# Side-chain replacements in a nanobody against a BolA family protein

The target was a BolA family transcriptional regulator from Roseibium hamelinense.

Target sequence: MSVKKTIETKLQEQFAPVHLNVIDESENHRGHGGWREGGETHFRVQIASTAFDGMSRVNRHRAINDVLAQELQDGVHALAIEARSPDEPDTRIR

Starting nanobody, numbered sequentially along the chain: QVQLVESGGGLVQAGGSLRLSCAASGFTFSEETMHWYRQAPGKEREWVAAIRPGSGKAHYADSVKGRFTISRDNAKNTVYLQMNSLKPEDTAVYYCNVLIRKRPFVFRQYWGQGTQVTVSA

Predicted complex (target, then binder):
């Protein structure tokens, strides 16, 4: 099972998001001749969940990092988190 | 104990309508956001709609916006999904779901057993 799929599964189980998009940004550097098997080192997580209602940005990031601690230890180098309550505007589209 | 029981599924022709119900017990229904998910054969379970407590504000997956309406009746501890303009791709087992906070950062999902919706061409 891929790292992307593992991240998706863990976040779905823990937060029941109304929106979840996990993007492997490592593939943006897929070059001819230089592309590496097993990238999956840089991810963007876009997540909307009622679990985040009343949580500060810091606590939302803490909660997500706690869920994904194993992946961060095993090879995920960068994790960009966009976590919101469903009633908050989608800040990705500023 | 948390229990969610879905009903109202069935066989319907494309363009038709169905109304699903989910009877809930074992938690304070009026204080929780309720969800519908679905799982088509050979596919992963996907979120469909949510309805918040209090205001009753609803959220929908793009694939169902304008066709499905989620609603709730707190006096009956029941959440509904009105499905209109049904398409064959809406064929799935539909699940009721609630996410309950047990501790500040610990949540537990509860699922019903599901109700089958089949949309024939």
């Amino acid at each position: 099972m891929s790292v992307k799929k593992t991240i998706e599964t863990k976040l779905q189980e823990q937060f029941a998001p109304v929106h979840l998009n996990v993007i492997d940004e490592s593939e943006n550097h897929r070059g001819h001749g230089g592309w590496r098997e097993g990238g999956e080192t840089h991810f963007r997580v876009q997540i909307a969940s009622t679990a985040f209602d009343g949580m500060s940005r810091v606590n939302r990031h803490r909660a997500i990092n706690d869920v994904l601690a194993q992946e961060l230890q095993d090879g995920v180098h960068a994790l960009a988190i966009e976590a919101r309550s469903p009633d908050e505007p989608d800040t990705r589209i500023r | 104990q948390v229990q969610l029981v879905e009903s109202g599924g069935g066989l319907v022709q494309a363009g038709g309508s169905l109304r699903l119900s989910c009877a809930a017990s074992g938690f304070t229904f009026s204080e929780e956001t309720m969800h519908w998910y679905r799982q088509a054969p050979g596919k992963e379970r996907e979120w469909v709609a949510a309805i918040r407590p209090g205001s009753g504000k609803a959220h929908y997956a793009d694939s169902v916006k304008g066709r499905f309406t989620i609603s709730r009746d707190n006096a009956k501890n029941t959440v509904y999904l009105q499905m209109n303009s049904l398409k064959p791709e809406d064929t799935a087992v539909y699940y009721c779901n609630v996410l309950i906070r047990k501790r500040p950062f610990v949540f537990r999902q509860y699922w019903g057993q599901g109700t089958q919706v089949t949309v024939s061409a």

All structures and binding outcomes here were predicted by computation, and none was measured.

## P104R/F105Y

With P104R/F105Y in CDR3, the modelled interaction stayed about the same. The binder's F105 had rested against target M55 and N59. Tyrosine kept those contacts, reached target R62 and A63, and hydrogen-bonded to N59. R104, like the proline before it, only grazed the target. The added contacts brought no net gain, and the starting design remained the template.

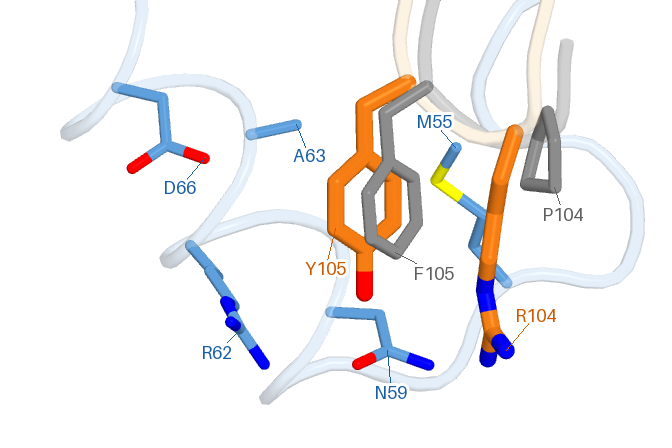
P104R/F105Y beside target M55, N59, R62, A63 and D66, with old side chains gray, new ones orange and target residues blue. In every panel, a dashed line is a polar contact in that particular model; some don't hold up in repeat predictions, and the text doesn't count them.

## V106L

V106L in CDR3 made no appreciable difference to the modelled interaction. The binder's valine had no steady contact, and the longer leucine merely brushed target Q14, probably too lightly to matter. The replacement was not kept.

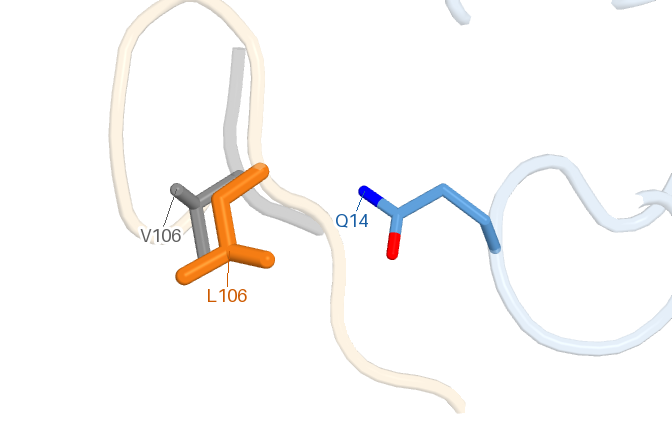
V106L near target Q14.

## E32N/R52T/F105K/F107R

E32N/R52T/F105K/F107R, spanning all three CDRs, strengthened the modelled interaction. Binder position 32 made no steady contact before or after. R52T gave up salt bridges to target D53 and D87 for a light touch on target T50. K105 left target M55 and N59 and lay loosely by Q14 and D66. R107 still packed against target F15, as an arginine's long side chain can, but lost phenylalanine's contacts with A51 and M55.

Elsewhere, binder T33 gained a hydrogen bond to target T50, and binder L99 gained packing against target Q14. A better fit there may have offset the losses, although no single replacement could be credited. This design became the template.

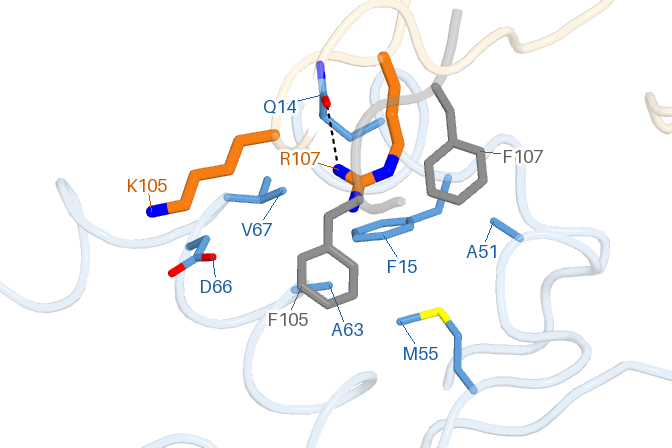
F105K and F107R among target Q14, F15, A51, M55 and D66.

## A50S/R107Y

The modelled interaction became far weaker with A50S/R107Y. In the template, binder A50 in CDR2 had skimmed target V18, and R107 had lain against target F15. The pair added a hydroxyl at the first site and a rigid, uncharged ring at the second. No reliable binding arrangement emerged, so new contacts could not be assessed, and the template stood.

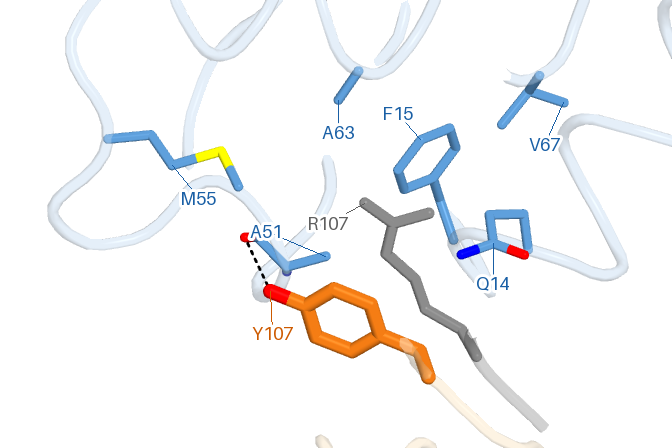
R107Y near target Q14, F15, A51 and M55.

## T33S/H35K

T33S/H35K in CDR1 greatly weakened the modelled interaction. Binder T33 had both packed against and hydrogen-bonded to target T50, while H35 had sat at the edge of target A16. Serine lacks threonine's methyl group, and lysine could have brought a charge to a nonpolar spot. Either might have been costly, but the complex was too uncertain to tell. Both were dropped.

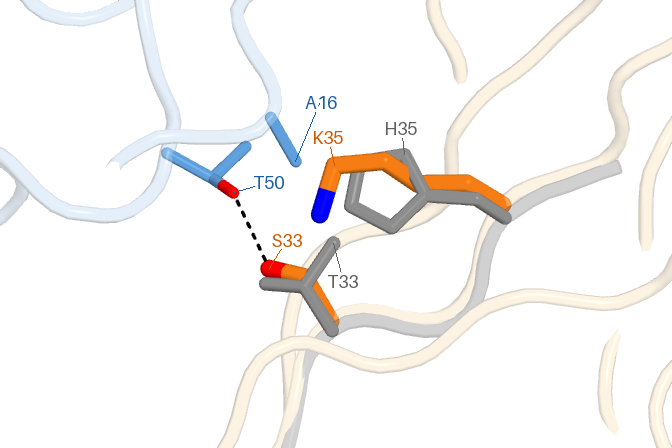
T33S/H35K with target A16 and T50.

## K105G/R107I

After K105G/R107I, the modelled interaction was much weaker. The design removed two positive charges from CDR3, one near target Q14 and D66 and one against target F15. Glycine may also have loosened the loop, while branched isoleucine has less reach than arginine. The nanobody could not be placed with confidence, and the template was retained.

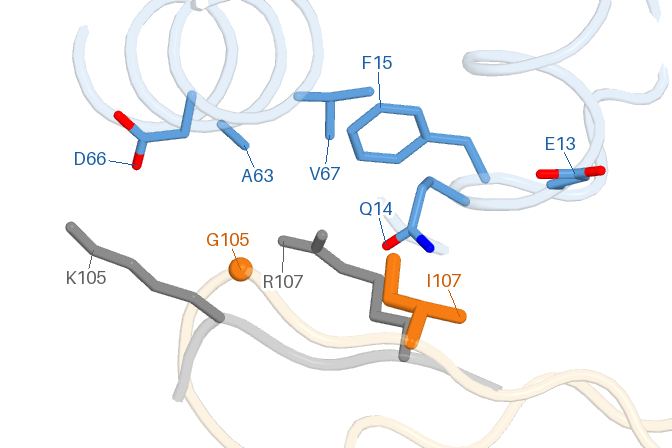
K105G/R107I laid onto the earlier design's pose, near target Q14, F15 and D66.

## A58T/V106L

A58T/V106L gave a stronger modelled interaction. Neither binder position, 58 in CDR2 or 106 in CDR3, touched the target steadily before or after, so direct contacts did not explain the gain. V106L had been neutral alone, but on a different template, which left the credit unresolved. Both replacements were carried forward.

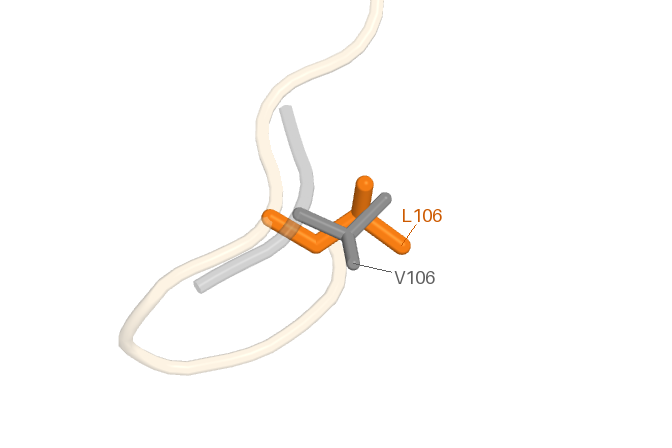
V106L, with no target residue close enough to be drawn.

## N97F/Q109N

N97F/Q109N, at the two ends of CDR3, left the modelled interaction far weaker. Binder Q109 had hydrogen-bonded to the backbone of target Q12 and E13, and asparagine offers the same amide with one carbon less reach. N97 had no steady target contact, though a bulky ring there might have disturbed the loop's base. With no dependable model of the complex, both explanations stayed tentative. The template did not change.

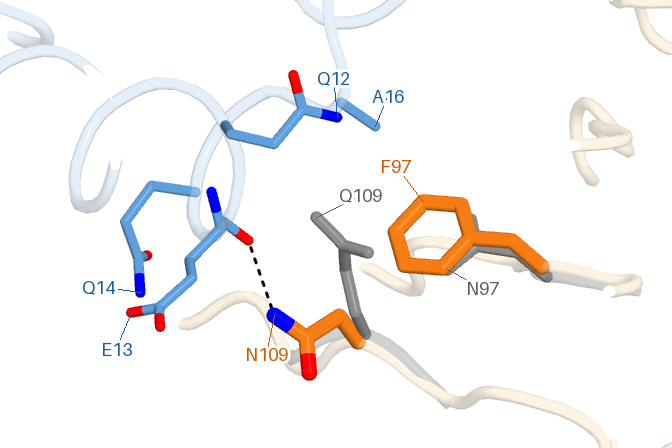
N97F/Q109N near target Q12, E13, Q14 and A16.

## T33H

On its own, T33H in CDR1 sharply weakened the modelled interaction. Histidine still packed against target T50 but exchanged threonine's hydrogen bond to it for one to target D53. Binder H35 and Q109 gained packing on target T50 and A16, respectively, while framework Y37 lost its hydrogen bond to target Q12. The larger ring apparently altered how the surfaces met, and the new contacts did not compensate. Threonine was kept.

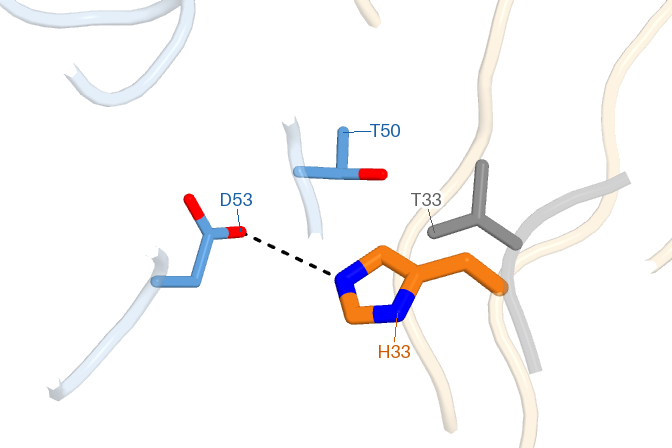
T33H with target T50 and D53.

## R107Y

R107Y alone made the modelled interaction far weaker. In the template, binder R107 packed against target Q14 and F15 and hydrogen-bonded to Q14 through its own backbone. With tyrosine, no convincing complex formed, so this replacement would have been enough to account for the earlier A50S/R107Y result. Phenylalanine had occupied the site in the starting design, suggesting that the preference for arginine depended on the surrounding residues. R107 stayed.

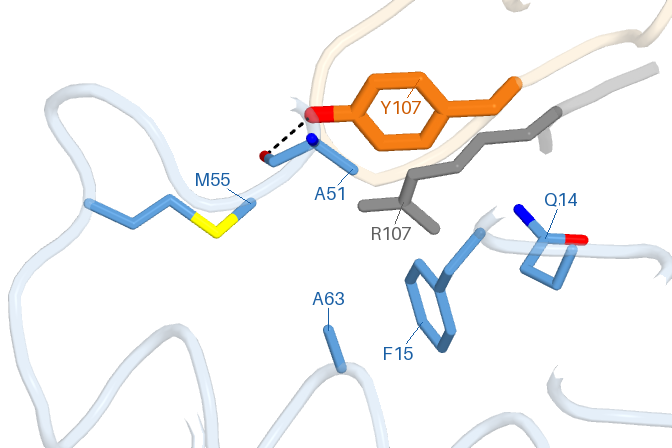
R107Y beside target Q14, F15, A51 and M55.

## Q109L

The modelled interaction weakened with Q109L in CDR3. Leucine packed against target E13, but its hydrocarbon side chain could not reproduce glutamine's hydrogen bonds to the backbone of target Q12 and E13. This site appeared to need a polar partner more than added packing, and the template kept its glutamine.

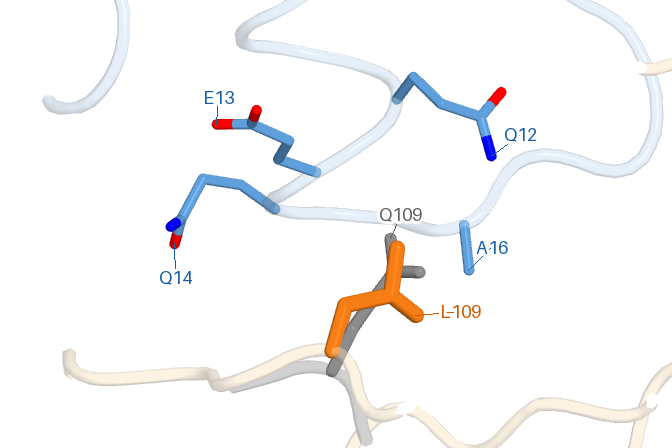
Q109L near target Q12, E13, Q14 and A16.

## T33N/H35Q/L99M/R107K

T33N/H35Q/L99M/R107K produced a much weaker modelled interaction. The CDR1 replacements altered the residues facing target T50 and A16. In CDR3, L99 had packed across target Q14, F15 and A16, with R107 sharing Q14 and F15. Although hydrophobicity was conserved at 99 and charge at 107, the shapes changed and the binder's position became uncertain. The loss could not be assigned to any one replacement, and none was adopted.

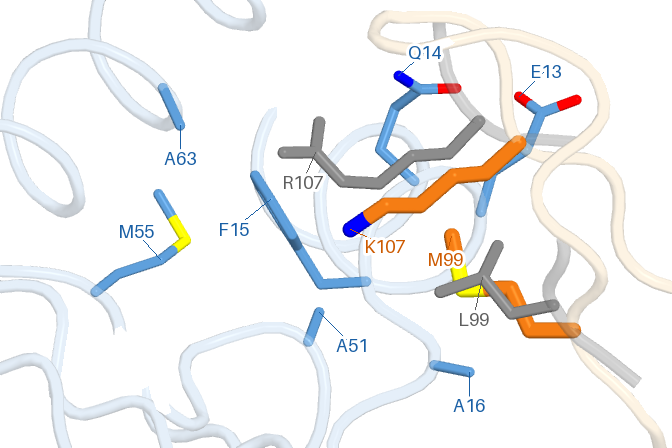
L99M and R107K near target Q14, F15 and A16.

## T33I/A50L/L99I/R107M

With T33I/A50L/L99I/R107M, the modelled interaction again became far weaker. Isoleucine removed the hydroxyl from binder position 33, opposite target T50, and leucine added bulk at binder position 50, which had no steady contact. The CDR3 replacements shifted a branch point and removed a charge beside target Q14 and F15. This more hydrophobic surface yielded no trustworthy complex to examine, and the template was left as it was.

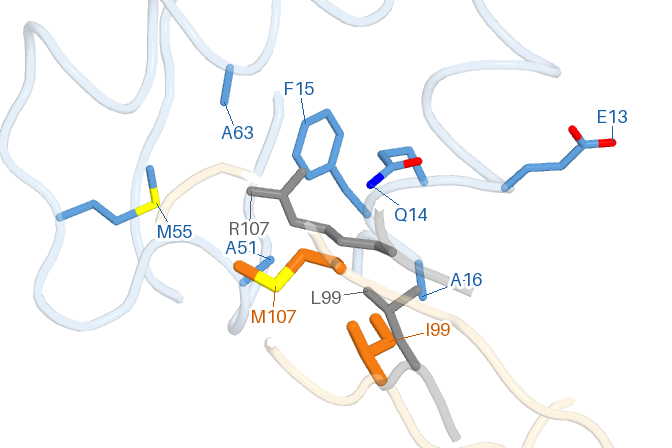
L99I and R107M by target Q14, F15 and A16.

## K102I

K102I in CDR3 made the modelled interaction stronger. Neither lysine nor isoleucine had a steady contact with the target, so the contacts offered no explanation. A branched, uncharged residue might have favored a suitable loop shape, but this was conjecture. The design became the template.

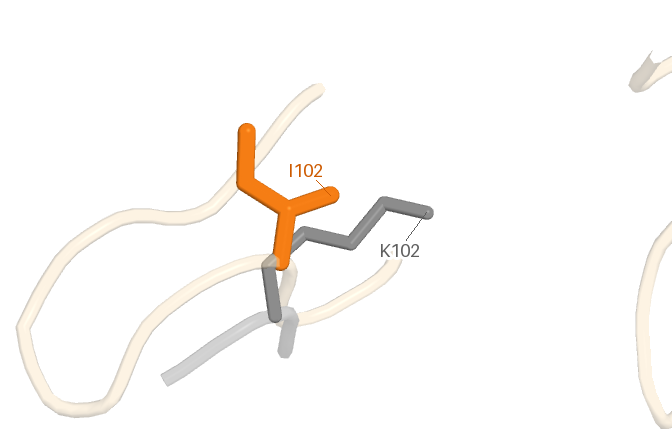
K102I, with no target residue within drawing range.

## T33E/K105R/L106Y/R107W

A large weakening of the modelled interaction followed T33E/K105R/L106Y/R107W. In this template, binder K105 formed a salt bridge with target D66, L106 grazed target Q14, and R107 held Q14 and F15. The replacements enlarged all three CDR3 side chains and put a negative charge in CDR1 opposite target T50. Crowding was a possible cause, but no credible arrangement was found to confirm it. The design was set aside.

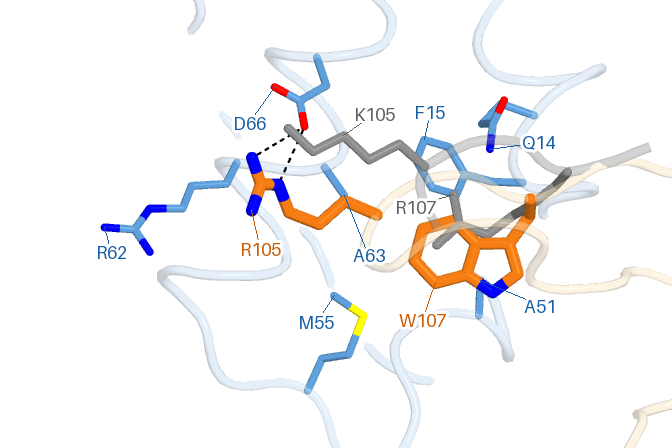
K105R and R107W near target Q14, F15, R62 and D66.

## L106V/R107K

L106V/R107K weakened the modelled interaction greatly. V106 lost leucine's faint contact with target Q14. K107 preserved the backbone hydrogen bond to Q14 but no longer packed against it or F15. Binder T33 and T52 lost their packing on target T50, and K105 lost its salt bridge to target D66.

New packing by binder H35, Y37 and Q109, on target A16, Q12 and E13 respectively, did not make up the difference. Positive charge at 107 thus seemed insufficient, although L106V may have contributed. The template was retained.

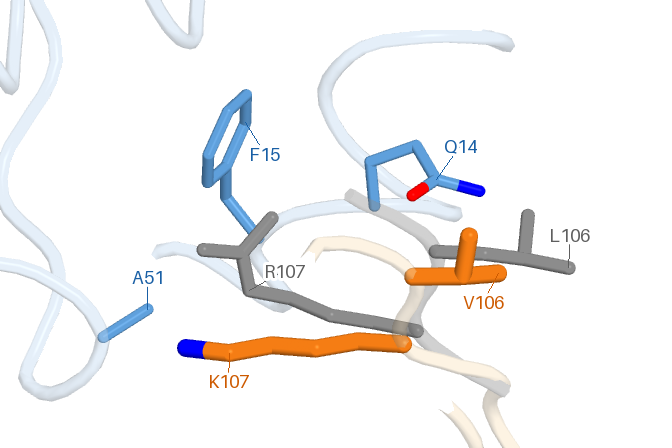
L106V/R107K with target Q14, F15 and A51.

## L99A/R107N

The modelled interaction was far weaker with L99A/R107N. Both CDR3 side chains shrank and lost their packing on target Q14 and F15. A99 only brushed target A16, while N107 hydrogen-bonded to the backbone of target E13 and Q14.

The nanobody shifted. Binder W47 met target P86, and binder H59 hydrogen-bonded to target D53 and D87. However, binder T33 and Y37 lost their hydrogen bonds, and K57 its packing on target D87. The new polar contacts apparently could not replace the original fit, and neither replacement was kept.

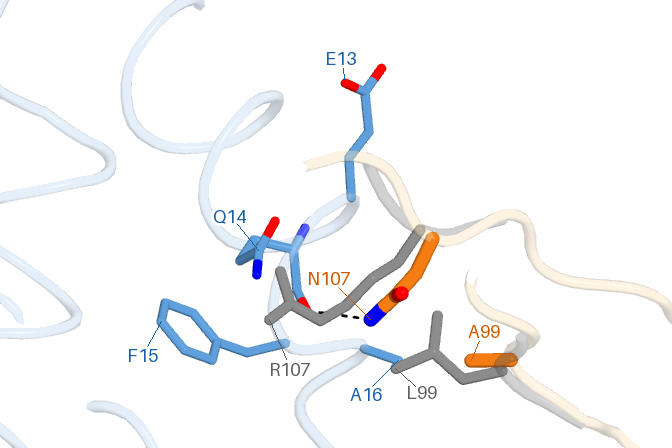
L99A/R107N near target E13, Q14, F15 and A16, with the old binder laid onto the new pose.

## The final design

The best design carried E32N/R52T/A58T/K102I/F105K/V106L/F107R. Its modelled interaction was far stronger than that of the starting nanobody, and its interface was predicted with moderate confidence.

Final sequence: QVQLVESGGGLVQAGGSLRLSCAASGFTFSENTMHWYRQAPGKEREWVAAITPGSGKTHYADSVKGRFTISRDNAKNTVYLQMNSLKPEDTAVYYCNVLIRIRPKLRRQYWGQGTQVTVSA

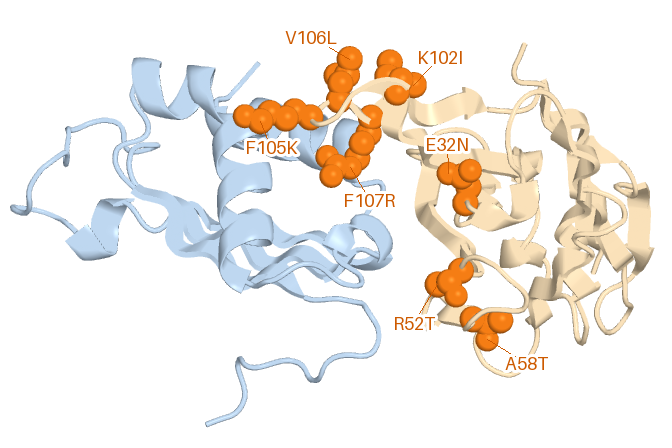
The final complex, with the target pale blue, the binder pale orange and side chains that differ from the start as orange spheres.

## What the target wants from a binder

The predictions favored close coverage of the target's Q12–A16 segment by CDR3: hydrophobic L99 across Q14, F15 and A16, arginine at 107 against Q14 and F15, and the amide of Q109 bonded to the backbone of Q12 and E13. They also favored a small, hydroxyl-bearing threonine at binder position 33, facing target T50 alongside binder T52. Single replacements supported the choices at 33, 107 and 109, whereas L99 was only changed in combination.

Around this core, binder K105 and K57 supplied positive charges to target D66 and D87, and binder H59 packed on target P86. In the framework, E44 paired with target K5, Y37 hydrogen-bonded to target Q12, and W47 covered target V18. Away from the interface, the predictions preferred I102 and the T58/L106 pair, for reasons the contacts did not reveal.

The replacements to avoid, by these predictions, were histidine at 33, tyrosine at 107 and leucine at 109. Every design that gave up T33 or R107 had a far weaker modelled interaction, even when it gained contacts elsewhere.